User: My target is bacterial RimM, a ribosome maturation factor. The site consists mainly of strands and loops, with a helix contributing a tyrosine.

Target sequence: MSRTGFESIKQVSEKEYAIIGKILRPFGIKGDLIFQTVDDRRLYEHINKVAYITEEGLETISIIWRGMHHSRSIIHLEGVDSRSSAEGFRNTTILVKIKELPELPENEYYEFELVDKNVISEENKILGKIDYVIYTGGTDVLVLSDGTLVPFCEYYIIEITDEYVKLKIPKAENG

Starting nanobody: EVQLVESGGGVVQPGGSLRLSCVASRITFSIEVMAWYRQTPGNQRDWLATILSNGYSSYADSVKGRFTVSRDNAKNTVYLQMNSLRPEDTALYYCRDLRNDYWGQGTLVTVSS

Folding the sequences together gives this model.
């Protein structure tokens, strides 16, 4: 993922849209696309309208979810009906209005709910911000602004609110 | 840029043990987030364990208590100690550098009675 693209994605996600993934490449000859979700989860398949950024601004488009190819989603975008038109969407970031996202079960979060959130210690000392998330397929890893790695699990994550994430700081000798 | 090479696979009886190694080579940089996965034919790769550069580790429920991940930073090597092996642990085992999204070639573990 490009650092430049990453910065643009953060700016858009702070308004009313959330990034849900990126189109990797065409799939087949009828315009289908391989789509990588930001969190490797199948949370978005009820969404039927998404947005993407062009030089002219945000454009909206209807989306159809066609299942999985290995670990990635197959999608179809309105009017994208050939491999050559699908090629134009390679590496395109896909967004959705935050209010259209499904409510998650307890203890599950969208990436935008975590990135840039303030981090504090058990003693309420400011430790920085969450920079990004590494998705493993199991227990994910938060990367803090100072490079600190924190497993995203109940042992380390004490509390998450609208304003902060409170986490347990490991002692020096117990890495 | 980085090349990951797994080794240590083989054939073992149920209840046995194996130790897998994953060596990162060909460039000098810190391996910060490493993980082990396994794959059976016709299925996707399943996450097994993650180890961070600061020593923290985590495990899938299916292997917790039986598998232990560890690292030797001086050798740029990550290990997977597999104990109490079962036939269902038969798979191709991969290591992965999650920061840079590199995969090794895999090492085969066969657990048969």
């Amino acid at each position: 993922m490009s650092r430049t693209g990453f910065e643009s994605i953060k700016q858009v996600s702070e308004k009313e849209y959330a990034i849900i993934g990126k189109i990797l490449r065409p799939f087949g000859i009828k315009g289908d696309l391989i789509f990588q979700t930001v969190d490797d989860r199948r949370l978005y398949e009820h969404i039927n309208k998404v947005a993407y950024i062009t030089e002219e601004g945000l454009e909206t488009i209807s989306i159809i979810w066609r299942g999985m190819h290995h670990s990635r989603s197959i999608i179809h975008l309105e009017g994208v009906d050939s491999r050559s038109s699908a090629e134009g969407f390679r590496n395109t970031t896909i967004l959705v209005k935050i209010k259209e996202l499904p409510e998650l079960p307890e203890n599950e979060y969208y990436e935008f709910e975590l990135v840039d959130k303030n981090v504090i210690s058990e003693e309420n000392k400011i430790l920085g911000k969450i920079d990004y998330v590494i998705y493993t397929g199991g227990t994910d890893v938060l990367v803090l602004s100072d490079g600190t790695l924190v497993p995203f699990c109940e042992y380390y994550i004490i509390e998450i609110t609208d304003e902060y994430v409170k986490l347990k700081i490991p002692k020096a000798e117990n890495g | 840029e980085v090349q990951l090479v797994e080794s240590g696979g083989g054939v073992v009886q149920p209840g046995g043990s194996l130790r897998l190694s994953c060596v990162a080579s060909r460039i000098t940089f810190s391996i910060e987030v490493m993980a082990w996965y396994r794959q059976t034919p016709g299925n996707q790769r399943d996450w097994l364990a993650t180890i961070l550069s600061n020593g923290y580790s985590s495990y899938a429920d299916s292997v917790k208590g039986r598998f232990t991940v560890s690292r030797d930073n001086a050798k740029n090597t990550v290990y997977l100690q597999m104990n109490s092996l079962r036939p269902e642990d038969t798979a191709l085992y991969y290591c992965r550098d999650l920061r840079n999204d590199y995969w090794g070639q895999g090492t085969l573990v066969t657990v048969s009675s």

How do they meet?

Model: The structures and changes in binding discussed here are all computed, not measured. Numbering is sequential along each chain, with no antibody scheme.

The binder's framework Y37 and W47 meet the target loop around T136. In CDR1, V33 rests on target I134 and L149. In CDR2, L52 and Y56 flank target P151, and S58 lies against target T139. In CDR3, L98 touches target I134 and T136, and R99 hydrogen-bonds to target Y132. Each trial is compared with the incumbent, the best design so far.

User: Does L to K at position 52 push the binder's affinity up or down?

Model: Far down, by prediction. Binder L52 sits against target V141, L149 and P151, while the lysine variant has no reliable pose. This nonpolar patch probably accommodates a charge poorly.

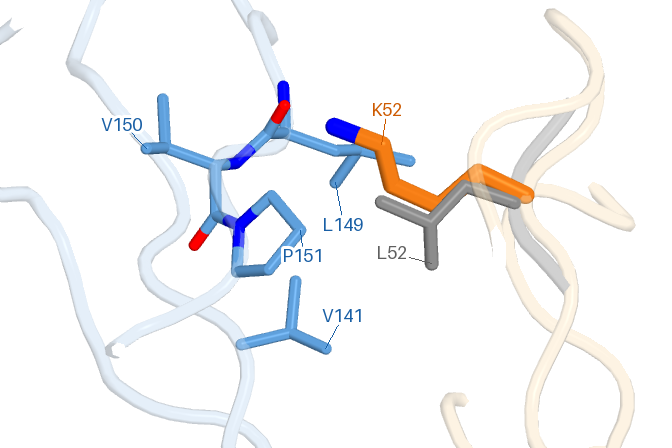
L to K at position 52, overlaid on the earlier pose, with the old side chain gray, the new one orange, and target V141, L149, V150 and P151 blue. Only one of the repeated predictions is pictured each time, with dashes for its possible hydrogen bonds; the description keeps to bonds found in a majority of the models.

User: Does R to Y at position 96 enhance binding?

Model: No, it sharply reduces predicted binding. Binder R96 only grazes target Y135, and the variant cannot be placed with confidence. So faint a contact does not explain the loss.

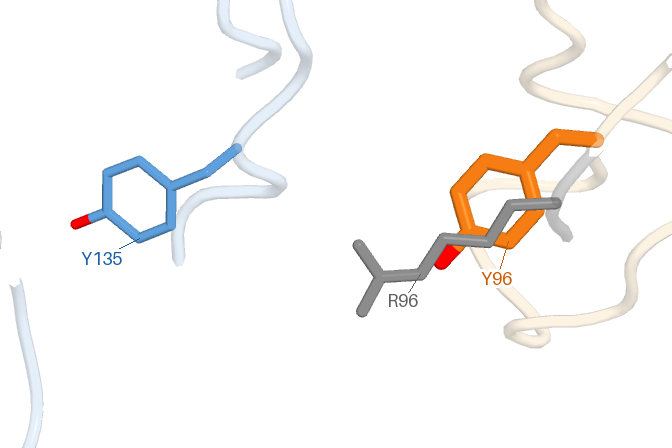
R to Y at position 96, beside target Y135.

User: Classify the effect of L to Y at position 52 with L to H at position 98: is binding increased, decreased or unchanged?

Model: Greatly decreased, in the prediction. Binder L52 covers the patch around target V141, and binder L98 meets target I134 and T136. With both replaced, no dependable pose emerges. More polar rings may fit badly, but neither substitution can be blamed alone.

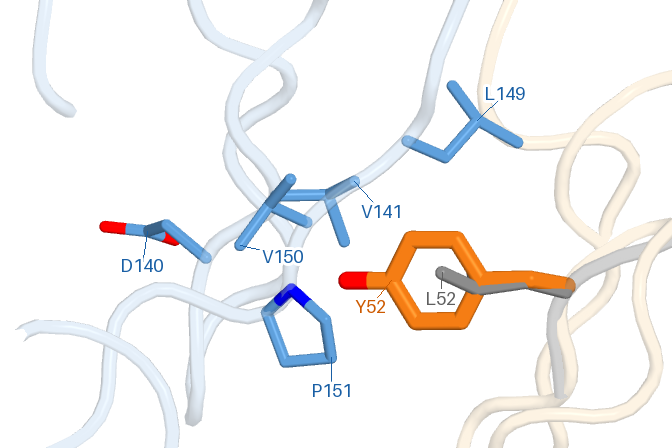
L to Y at position 52, overlaid on the earlier pose, with target D140, V141, L149 and P151.

User: Would S to H at position 58 make the binder better?

Model: Probably not; it is predicted to be far worse. Binder S58 lies against target T139, and the histidine variant finds no convincing placement. There may be too little room for a ring.

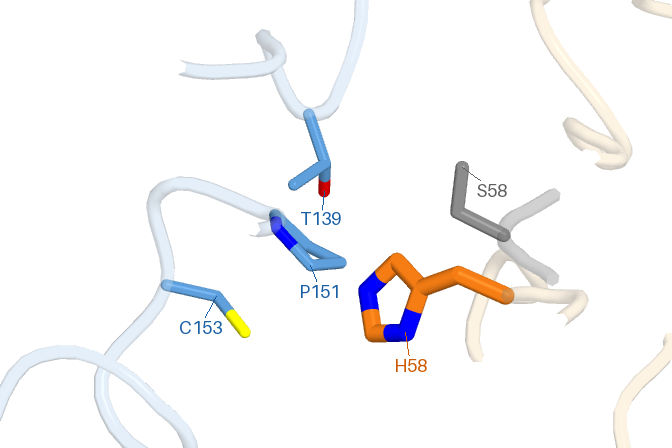
S to H at position 58, near target T139, P151 and C153.

User: Do V to Y at position 33 and G to P at position 55 together move affinity up or down?

Model: Down, as modelled, so the starting design remains the incumbent. Binder Y33 keeps valine's contact with target L149 but loses I134. Binder P55 brushes target E173, where glycine has no steady partner. The pose shifts: binder R96 and R99 gain hydrogen bonds to the target backbone, but the bond to target Y132 goes, as does packing on V141 and P170. Either substitution could be responsible.

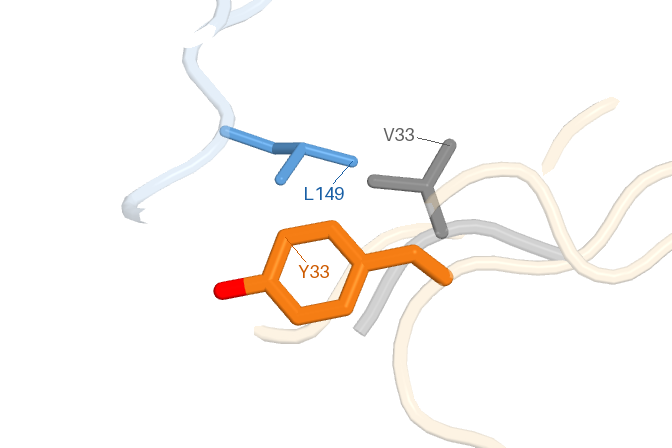
V to Y at position 33, beside target L149, with the old binder overlaid on the new pose.

User: Does N to Y at position 54 enhance binding?

Model: Yes, it enhances predicted binding, and this variant becomes the incumbent. Binder N54 hardly reaches target L149, whereas tyrosine rests against it and hydrogen-bonds to its backbone. Offering both a nonpolar surface and a polar group plausibly outweighs the packing lost between binder Y37 and target T136, and between binder L52 and target L149.

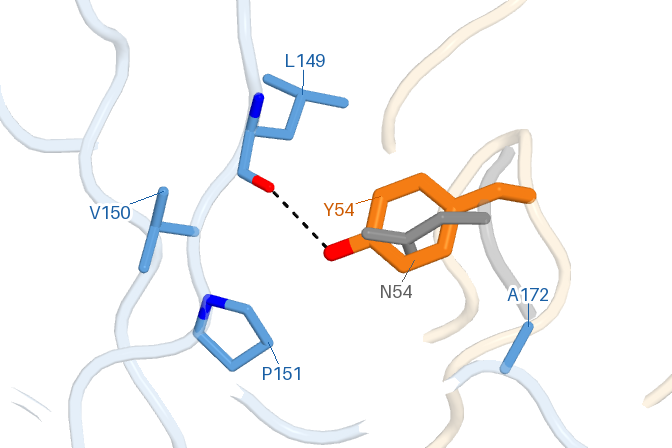
N to Y at position 54, with target L149, V150, P151 and A172.

User: How would you classify the effect on binding of Y to R at position 56?

Model: A large predicted decrease. In the incumbent, binder Y56 nestles against target P151, Y156 and P170 and hydrogen-bonds to that tyrosine. Arginine yields no trustworthy pose. Prolines often pair well with aromatic rings, which a flexible, charged chain probably cannot imitate.

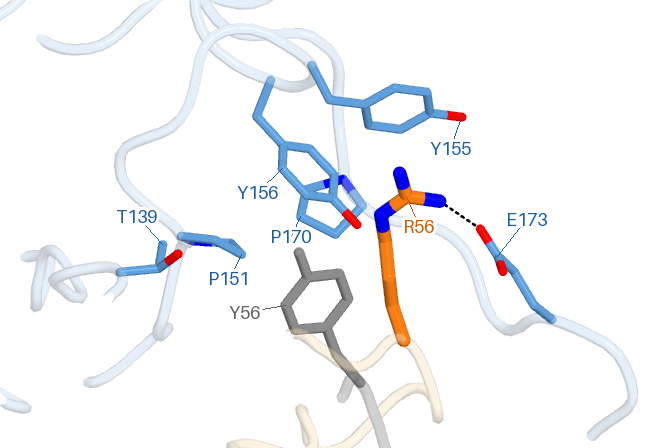
Y to R at position 56, among target residues including P151, Y156 and P170.

User: Would Y to L at position 56 plus R to K at position 96 improve the binder?

Model: Probably not; the prediction is much worse. Binder L56 still touches target P151 and P170 but loses both packing and hydrogen bonding with Y156. Binder R96 forms a salt bridge with target D40 in the incumbent, while lysine, despite its charge, holds no steady contact. Binder R99 also loses its bond to target Y132. The two substitutions' shares cannot be separated.

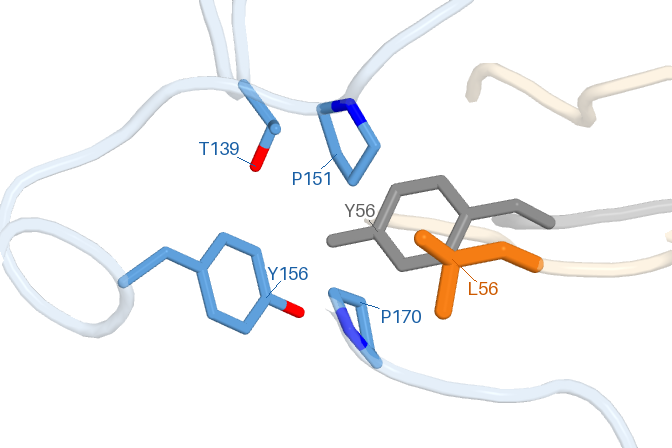
Y to L at position 56, with target T139, P151, Y156 and P170.

User: I'd welcome your opinion on which way Y to D at position 54 with L to V at position 98 pushes affinity.

Model: Steeply down, by prediction. Binder D54 gives up tyrosine's packing and backbone bond at target L149 and merely skims target Y156. Binder V98 keeps leucine's partners, target I134 and T136, and binder R99 gains contact with I134. The contacts cast suspicion on aspartate near a nonpolar surface, but the trial does not isolate it.

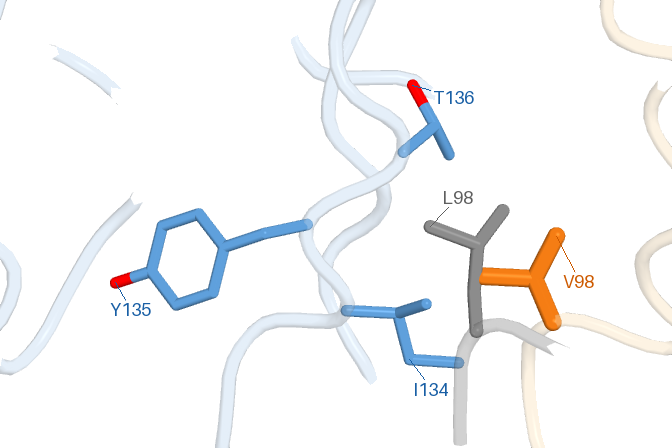
L to V at position 98, with target I134, Y135 and T136.

User: Does combining E to A at position 32 with R to Q at position 99 enhance binding?

Model: No, it is expected to reduce binding. Binder E32 only grazes target L149, and alanine has no stable contact. Binder Q99 leans on target I134 instead of bonding to Y132, perhaps because it lacks arginine's reach. The hydrogen bond to the backbone of target T136 also passes from binder Y37 to W47. Either substitution may contribute.

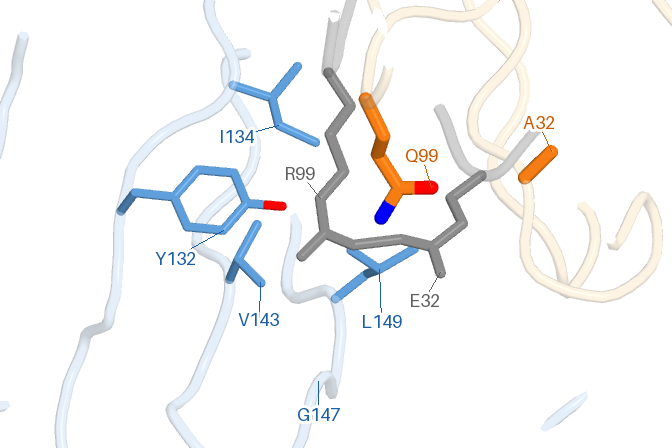
R to Q at position 99 and E to A at position 32, with target Y132, I134 and L149.

User: Classify the effect on binding of T to L at position 50 with D to N at position 101.

Model: Increased, as computed, so both join Y54 in the new incumbent. Binder T50 scarcely meets target T136, while leucine settles against target T139 and V141. Binder D101 brushes target Q36 and R72, and asparagine brushes only Q36. Added hydrophobic packing is a plausible reason, though neither substitution is tested alone.

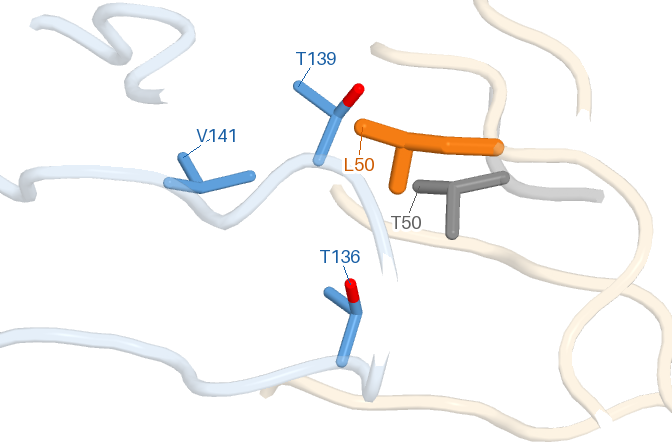
T to L at position 50, with target T136, T139 and V141.

User: Would E to R at position 32 with Y to W at position 54 make a better binder?

Model: Probably not; it looks far worse in the prediction. Binder E32 lightly touches target L149, which binder Y54 engages through packing and a backbone hydrogen bond. The variant has no reliable pose, so contacts cannot tell us whether the reversed charge or the larger ring matters.

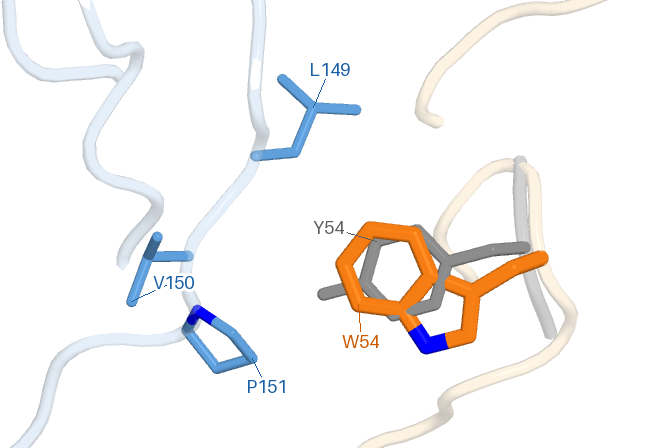
Y to W at position 54, overlaid on the earlier pose, with target L149, V150 and P151.

User: Does the reversion Y to N at position 54 send affinity up or down?

Model: Neither direction, it seems from the prediction, so the incumbent keeps Y54. Asparagine loses the packing and backbone bond at target L149, just brushing it and A172, while binder Y56 gains contact with target T139. Tyrosine's earlier advantage apparently depends on context, mattering less with binder L50 and N101 present.

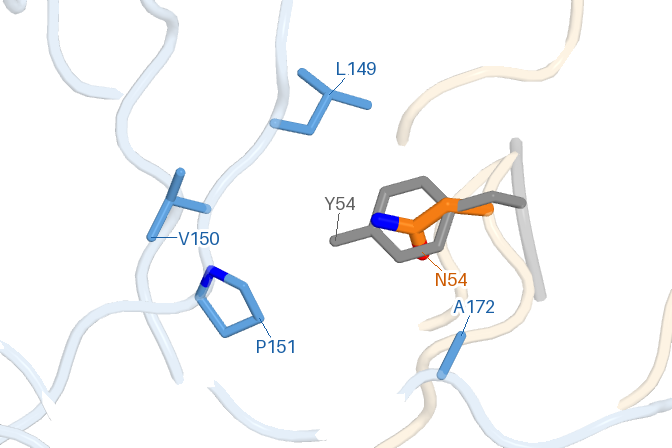
Y to N at position 54, with target L149, V150, P151 and A172.

User: Does L to P at position 52 enhance binding?

Model: No, predicted binding is about unaltered, and L52 stays. Proline keeps leucine's contact with target P151 but loses V141, and the pose shifts. Binder L50 trades target V141 for P151, while binder Y54 gains contact with target K171 and bonds through its own backbone to target Y156. Binder V33 and W47 lose target I134 and G137, respectively. The gains may offset the losses, with compact, nonpolar proline tolerated where lysine is not.

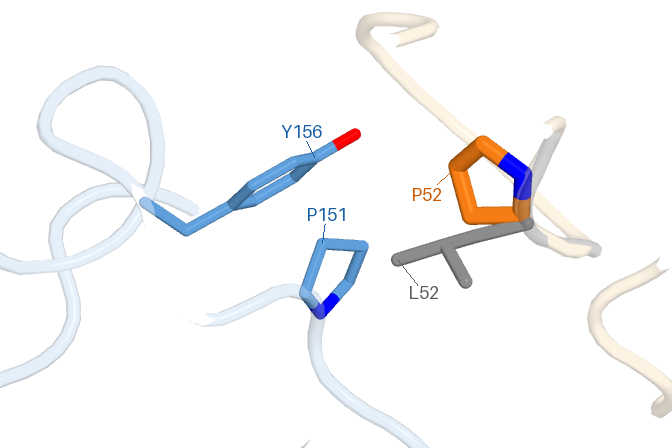
L to P at position 52, near target P151 and Y156, with the old binder overlaid on the new pose.

User: Is binding increased, decreased or unchanged by Y to P at position 56?

Model: Greatly decreased, as modelled. Binder P56 touches target Y156 and P170 but loses tyrosine's hydrogen bond and its contact with target P151. The pose moves, and although binder R99 gains a bond to the backbone of target G147, binder V33, L50 and Y54 lose packing on target I134, V141 and L149, respectively. The tyrosine may help position the whole interface.

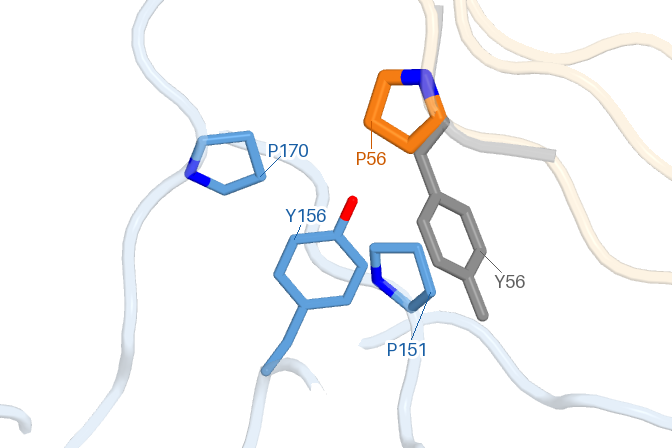
Y to P at position 56, near target P151, Y156 and P170, with the old binder overlaid on the new pose.

User: Which design is best overall?

Model: The incumbent carrying T to L at position 50, N to Y at position 54 and D to N at position 101. It is predicted to bind better than the start, with moderate confidence in its interface.

Final sequence: EVQLVESGGGVVQPGGSLRLSCVASRITFSIEVMAWYRQTPGNQRDWLALILSYGYSSYADSVKGRFTVSRDNAKNTVYLQMNSLRPEDTALYYCRDLRNNYWGQGTLVTVSS

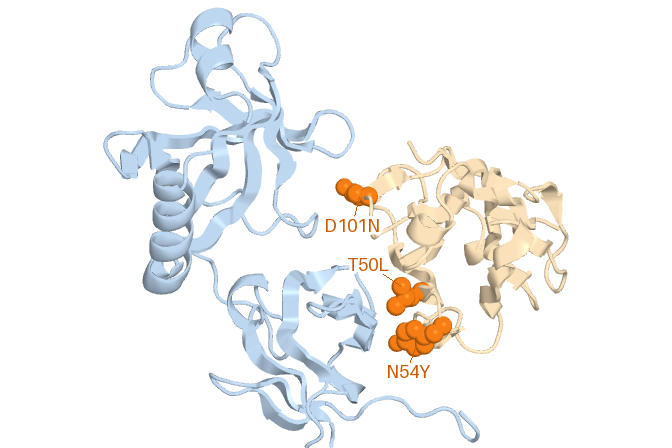
The whole final complex, with the target pale blue, the binder pale orange and side chains that differ from the start as orange spheres.

User: What does this target want from a binder?

Model: The predictions favor nonpolar coverage of target V141, L149 and P151, with hydrogen bonds around it. On the binder, that means tyrosine at 56 against target P151, Y156 and P170, leucine or proline at 52, and leucine at 50, tested only alongside N101. Tyrosine at 54 helps initially, though asparagine does about as well in the final background.

The favored design also keeps binder Y37, W47 and the small S58 on the target's T136 to T139 stretch, and aliphatic binder V33 and L98 on target I134. Binder R96 and R99 supply polar links to target D40 and Y132.

The predictions disfavor lysine at binder position 52, arginine or proline at 56, histidine at 58 and tyrosine at 96. Tyrosine at 33 or 52, aspartate or tryptophan at 54 and leucine at 56 also warrant caution, although each appears only with a second substitution.